Client: The binder covers a surface of helices, strands and loops on a SET domain-containing protein from Bacteroidota.

Target: MALLEKHLEVRESSIPGAGKGLFTDKHIPKGTRIVEYKGRIRTWKEVENEDDNYYIFYVNEDRIIDASNHQKSLARFINDAKGLQKIKGLSNNAQFVIDGLRVFVDAIKDIPAGNEIFLGYGKEYWQVIRTNQKLDAKNK

Starting binder: MSESRREAVRLLRAALEEGPVAFEIAARELERSAREAGDERYADALRKLRRYFVLRLASGAASENNESIIRFIVDALESA

Backbone model:
């Protein structure tokens, strides 16, 4: 085990309706590298038509990390506490870090044992997503 | 590359300079219009371009290198 995988558990998220989430059974100090975003390495050309594949991470044109159907990829279950579902008392406590060609999840604050791990996709991502939702609602 | 593709590149480049929301609105409208006109290959290129852009935003890569995105736009629309 390269990182903290044996201390992580997948179970129902604290965010209602979000499905599975990723939890720690141990306290994780701020700055700790928690887990790698593991998956099959693909190219953009290989995934460009897979509109329903939500488990991919762009590193570059020739390196898309595809965590779909990757049994060891725990990072794919991490939710965003500040996404479309704002839940009182929940906040992002981790972030993605690209290190060379690999992608990791690092703690940005202490994460108590038993807590869910959350990371943000960023303000610009959510601005685009929310804009499309508003436009789709107008077209209904 | 056709004149309509060159115009689309100019519009998307300008929108990208304004920001990610402007880019998405412009690309979304181009895709809708292409689909409505029956240009399915062009509409699909725009759909894939929009998905590419969103993936770059989620990884943090889009906000730092507009030139690489512009090159991708040109390549994608030249192929359509």
């Amino acid at each position: 085990m390269a990182l903290l995988e044996k201390h992580l558990e997948v179970r129902e998220s604290s965010i209602p309706g979000a499905g599975k989430g990723l939890f720690t059974d141990k306290h994780i100090p701020k700055g700790t590298r928690i887990v790698e975003y593991k998956g099959r390495i693909r190219t953009w050309k290989e995934v460009e038509n897979e509109d329903d594949n939500y488990y991919i991470f762009y590193v570059n044109e020739d390196r898309i990390i595809d965590a779909s159907n990757h049994q060891k990829s725990l990072a794919r279950f991490i939710n965003d506490a500040k996404g479309l579902q704002k839940i009182k008392g929940l906040s992002n406590n981790a972030q993605f870090v690209i290190d060379g060609l690999r992608v990791f999840v690092d703690a940005i604050k202490d994460i108590p044992a038993g807590n869910e791990i959350f990371l943000g996709y960023g303000k610009e991502y959510w601005q685009v997503i929310r804009t499309n939702q508003k436009l789709d609602a107008k077209n209904k | 590359m056709s004149e309509s593709r060159r115009e689309a590149v100019r519009l998307l480049r300008a929108a990208l300079e304004e920001g990610p929301v402007a880019f998405e609105i412009a690309a979304r409208e181009l895709e809708r219009s292409a689909r409505e006109a029956g240009d399915e290959r062009y509409a699909d290129a725009l759909r894939k371009l929009r998905r590419y852009f969103v993936l770059r935003l989620a990884s943090g890569a889009a906000s730092e290198n507009n030139e690489s995105i512009i090159r991708f736009i040109v390549d994608a629309l030249e192929s359509a």

How do they meet?

Consultant: Binder helix 2 lies along the target helix spanning Glu124 to Asp136. Helix 3 crosses the target's aromatic Trp44, Tyr58 and Tyr125 and reaches its acidic Glu48 and Asp51. All structures here, and all verdicts on whether binding rises, falls or holds, come from computation rather than measurement.

Client: What does P20A+E24M+R51H do to the binder?

Consultant: It outperforms the start in silico and becomes the working design. Ala20 still touches target Glu124, while Met24 stays against Val128 and Asn132 without glutamate's hydrogen bond. His51 keeps arginine's hydrogen bonds to the target backbone at Val47 and Glu50, loses that to Asn53, and adds contact with Glu48. No single replacement can take the credit.

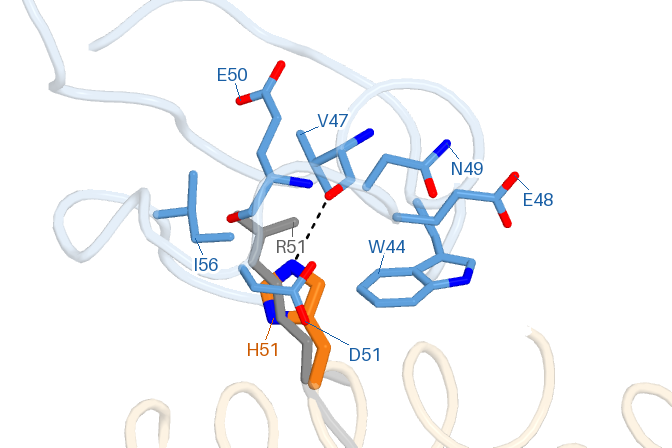
R51H beside target Trp44, Val47, Glu50 and Asp51, with the old side chain gray, the new one orange and target residues blue. In every panel, a dashed line is a polar contact in that particular model; some don't hold up in repeat predictions, and the text doesn't count them.

Client: And L55Q, in helix 3?

Consultant: The calculation sees little difference, so leucine stays. Leu55 touches target Trp44, Ile56, Phe57 and Tyr58, whereas polar glutamine keeps only Trp44 and Ile56. The wider hydrophobic contact seems dispensable.

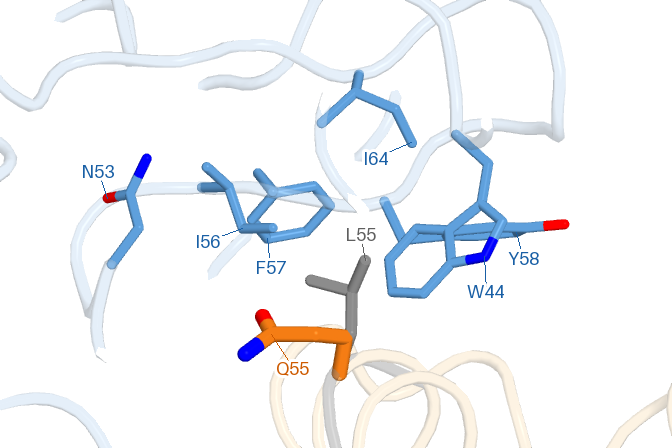
L55Q with target Trp44, Ile56, Phe57 and Tyr58.

Client: What about V21Y, in helix 2?

Consultant: This variant underperforms in silico. Val21 touches target Gln127; tyrosine also reaches Thr131, but binder Ile25 loses its contact there. The bulky ring may displace its neighbor.

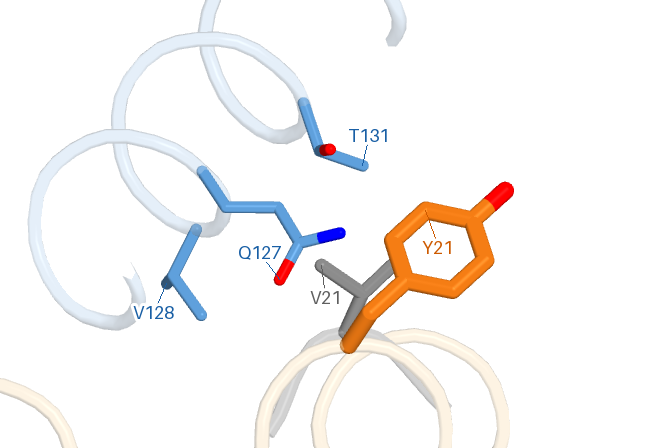
V21Y near target Gln127 and Thr131.

Client: How does Y52M fare?

Consultant: The calculation disfavors it. Methionine still meets target Trp44 and Tyr58 but lacks the hydroxyl for tyrosine's hydrogen bonds to Tyr58 and Glu61. Binder His51 also loses its hold on the target backbone, so Tyr52 may help seat this part of helix 3.

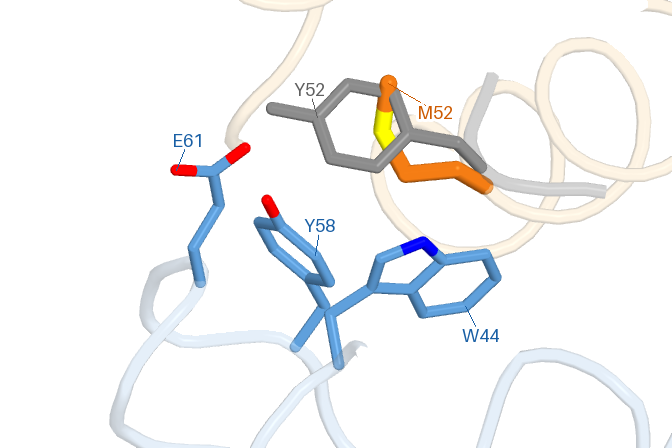
Y52M among target Trp44, Tyr58 and Glu61.

Client: What of A62S, in the loop after helix 3?

Consultant: It is favored by the calculation and joins the working design. Ala62 has no steady target contact, and serine only grazes Glu124. However, binder Ser63 now hydrogen-bonds to Glu124 through both backbone and side chain, as does Ala20 through its backbone. Serine probably helps indirectly, by shaping the loop.

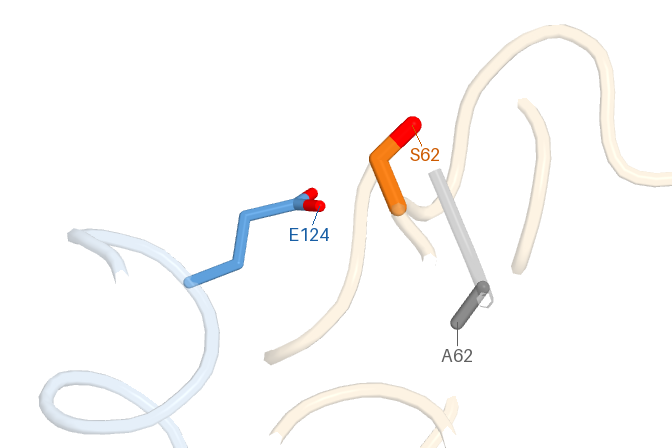
A62S near target Glu124.

Client: And R47F+K48W+F72K?

Consultant: It underperforms badly in silico. Binder Arg47 and Lys48 normally form salt bridges with target Asp51 and Glu48, while Phe72 rests on Trp44. The variant has no reliably predicted placement, so its contacts cannot be read. Putting aromatics against acids and a charge against tryptophan plausibly mismatches both surfaces.

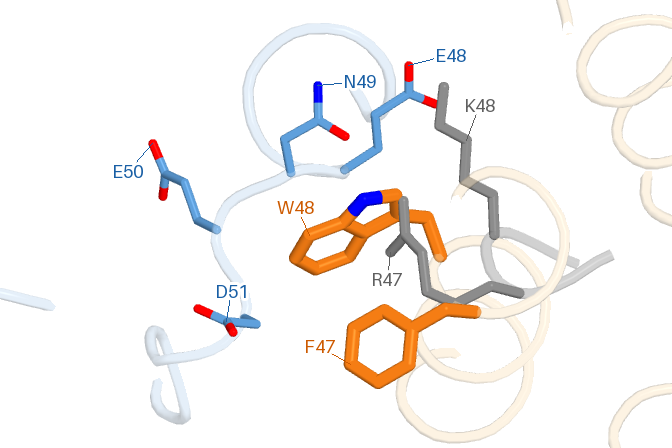
K48W and R47F with target Glu48, Asn49 and Asp51.

Client: What happens with M24E+Y52M+S63T?

Consultant: The calculation disfavors this combination. Glu24 regains the hydrogen bond to target Asn132, but Met52 loses that to Tyr58, and Thr63 keeps only its side-chain bond to Glu124. Y52M, already costly alone, is a likely contributor.

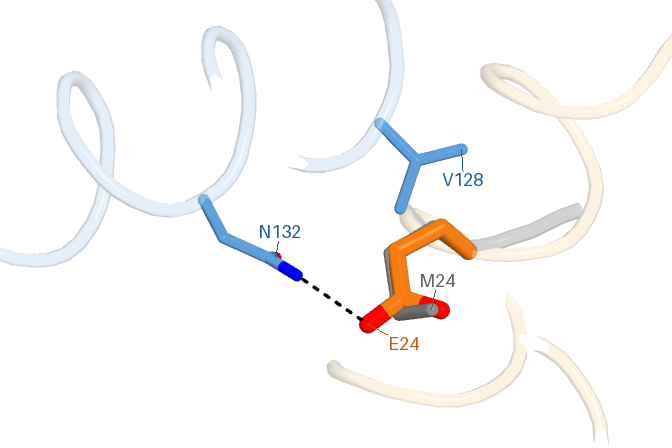
M24E beside target Val128 and Asn132.

Client: And R28A+Y52H+F72W?

Consultant: It is strongly disfavored by the calculation. Ala28 touches target Leu135 but lacks arginine's hydrogen bond to Asn132 and salt bridge to Asp136. His52 leaves Tyr58 for Glu48 and Asn49, while Trp72, like phenylalanine, meets Trp44. Losses on separate helices may add up.

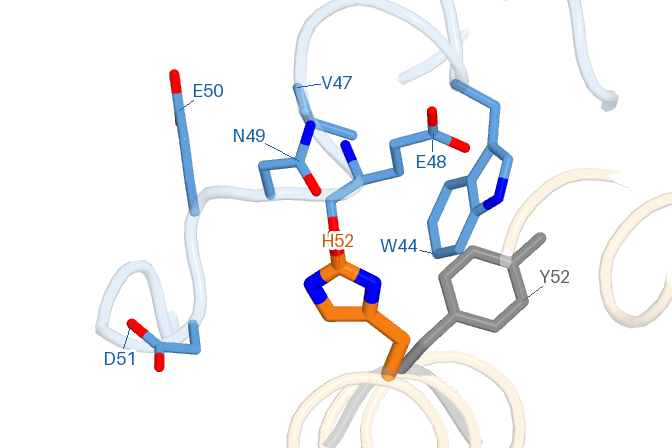
Y52H near target Trp44, Glu48 and Asn49, with the old binder laid onto the new pose.

Client: How about R28K+R47N+F53L?

Consultant: In silico, it underperforms by a wide margin. Lys28 keeps the charge yet loses the links to target Asn132 and Asp136. Shorter, neutral Asn47 gives up the Asn49 hydrogen bond and Asp51 salt bridge, and Leu53 loses phenylalanine's faint touch on Val128. The arginines' reach and branched tips may matter, though the effects are not separated.

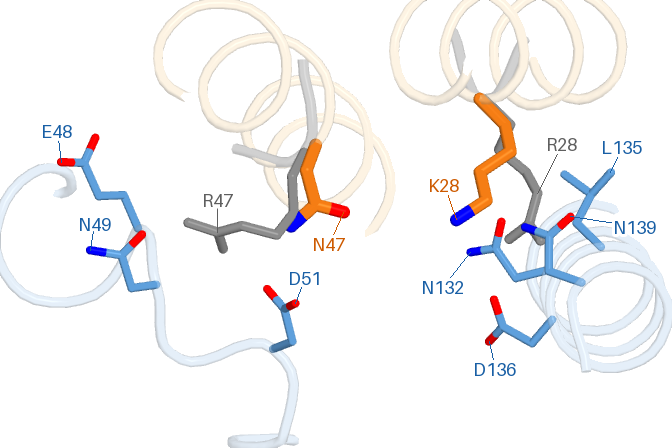
R28K and R47N with target Asn49, Asp51, Asn132 and Asp136.

Client: What does M24E+H51R+V54I give?

Consultant: It comes out level in silico and is not kept. Glu24 bonds to target Asn132, Arg51 adds backbone partners at Glu48 and Asn53, and Ile54 extends from Tyr125 to Val128. Meanwhile, binder Ala20 loses its bond to Glu124. Gains and losses may cancel.

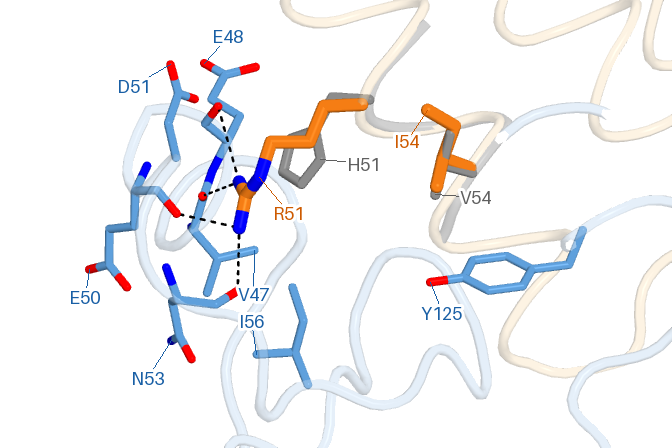
H51R and V54I with target Val47, Glu50, Asn53 and Tyr125.

Client: And the charge reversal K48E?

Consultant: The calculation is indifferent, and lysine stays. A salt bridge to target Glu48 gives way to like charges close together, which should repel. The contacts do not explain this tolerance.

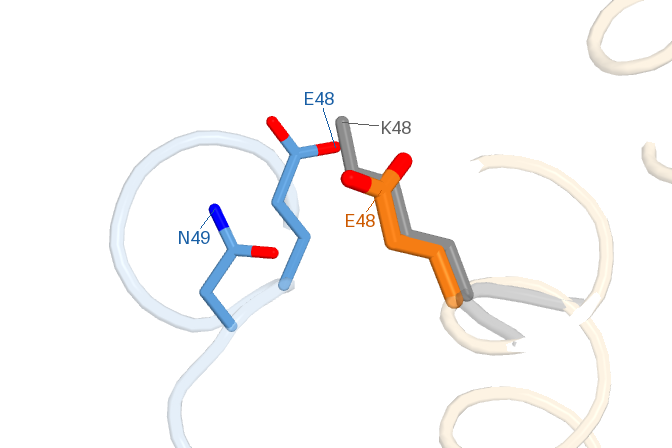
K48E beside target Glu48 and Asn49.

Client: What about Y52M alone, now with Ser62 present?

Consultant: It underperforms heavily in silico. Methionine again touches target Trp44 and Tyr58 without the hydrogen bond to Tyr58, and binder His51 loses its bond to the Val47 backbone. Hydrophobic contact alone seems insufficient here.

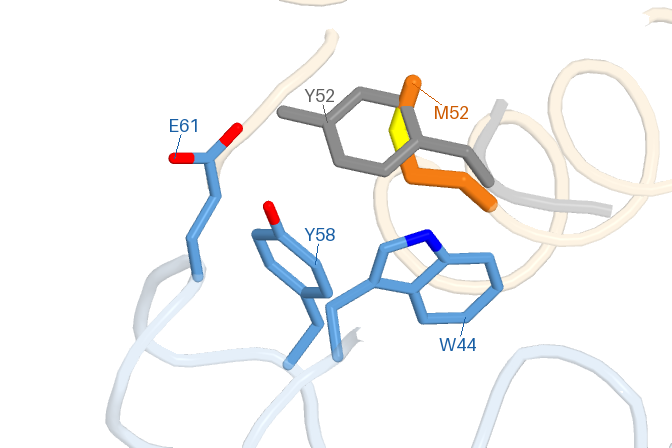
Y52M with target Trp44, Tyr58 and Glu61.

Client: How does K48R+L55R+S62Y do?

Consultant: This variant is disfavored by the calculation. Arg48 preserves the salt bridge to target Glu48, and Arg55 trades contact with Phe57 and Tyr58 for a bond to the target's Tyr54 backbone. Tyr62, like serine, skims Glu124, but binder Ala20 and Ser63 lose their hydrogen bonds to it, a possible cause.

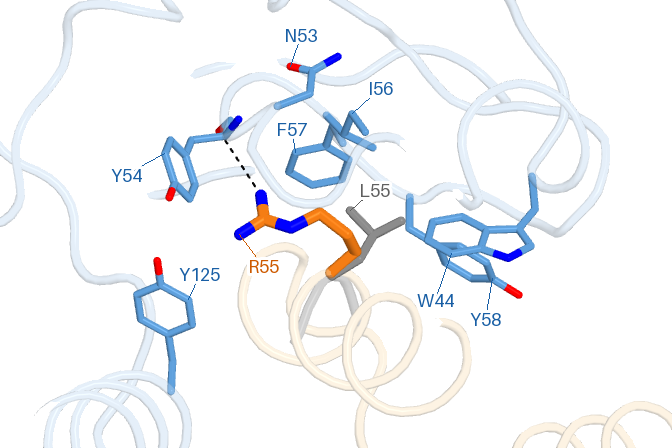
L55R near target Trp44, Tyr54, Ile56 and Phe57.

Client: And S62G?

Consultant: Glycine underperforms serine in silico. The light contact with target Glu124 disappears, along with the bonds to it from the binder backbone at Ala20 and Ser63. A more flexible loop may hold that arrangement less well.

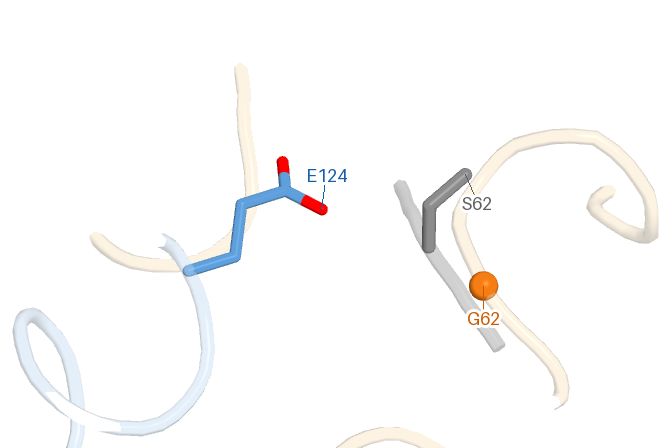
S62G near target Glu124.

Client: What comes of M24F+K48I+F72L?

Consultant: The calculation disfavors it sharply. Phe24 retains methionine's contacts with target Val128 and Asn132. Ile48 touches Trp44 but loses the Glu48 salt bridge, and Leu72 no longer sits steadily on Trp44. Since K48E is tolerated, that bridge alone seems an unlikely explanation; the lost aromatic contact or added hydrophobic bulk may matter more.

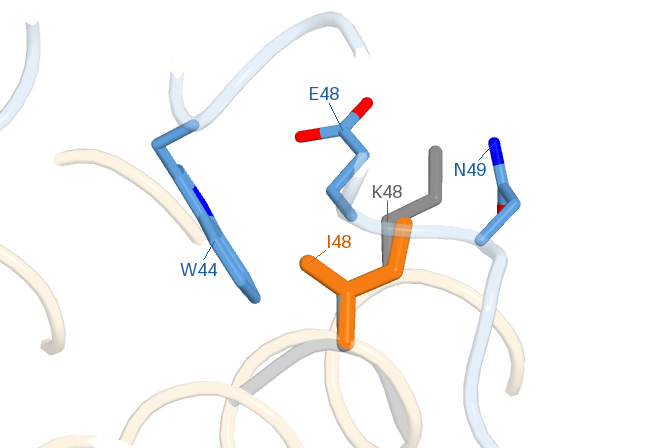
K48I beside target Trp44 and Glu48.

Client: What about L55A?

Consultant: It performs much like the working design in silico and is not adopted. Alanine keeps only target Trp44, giving up Ile56, Phe57 and Tyr58. As with glutamine, leucine's broader contact appears to add little.

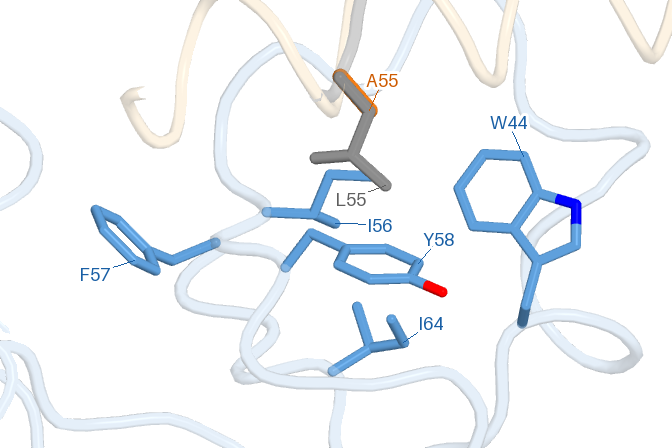
L55A with target Trp44, Ile56, Phe57 and Tyr58.

Client: And R28G?

Consultant: It underperforms in silico. Glycine hardly reaches target Leu135 and loses the links to Asn132 and Asp136. Binder Arg50 and Arg47 pick up those partners, apparently without compensating. Glycine may also loosen helix 2.

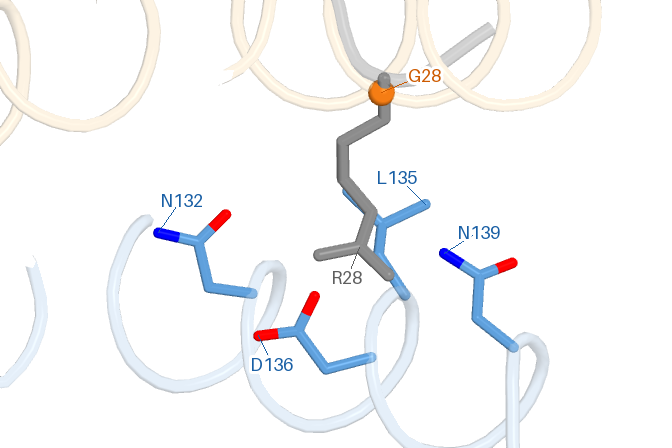
R28G near target Asn132, Leu135 and Asp136.

Client: What does M24E do alone?

Consultant: The calculation finds no real change, so methionine remains. Both side chains touch target Val128 and Asn132, and glutamate's hydrogen bond to Asn132 brings no predicted advantage. This suggests that the earlier gain from P20A+E24M+R51H owes little to methionine.

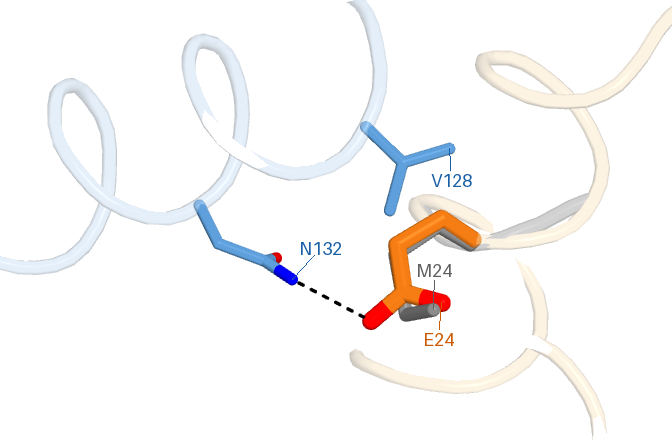
M24E with target Val128 and Asn132.

Client: Which design is best overall?

Consultant: The one carrying P20A+E24M+R51H+A62S, which far outperforms the start in silico and has a confidently predicted interface.

Final binder: MSESRREAVRLLRAALEEGAVAFMIAARELERSAREAGDERYADALRKLRHYFVLRLASGASSENNESIIRFIVDALESA

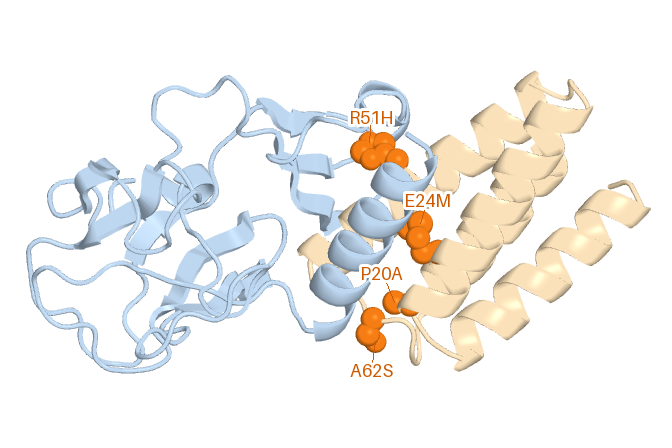
The final complex, with the target pale blue, the binder pale orange and side chains that differ from the start as orange spheres.

Client: So what does this target want from a binder?

Consultant: The predictions favor tyrosine at binder position 52, meeting target Trp44 and hydrogen-bonding to Tyr58, and arginine at 28, engaging Asn132 and Asp136. They favor serine at 62, apparently to help Ser63 bond with Glu124, and compact valine at 21. Arg47 facing target Asp51 and Phe72 against Trp44 look worth keeping, though they change only in combinations. The same caution applies to Ala20 and to His51, which bonds to the target backbone.

There is more freedom elsewhere on the binder: position 24 accepts methionine or glutamate, 48 lysine or glutamate, and 55 leucine, glutamine or alanine. The predictions argue against tyrosine at 21, methionine at 52, glycine at 28 or 62, and stripping several charged or aromatic contacts at once.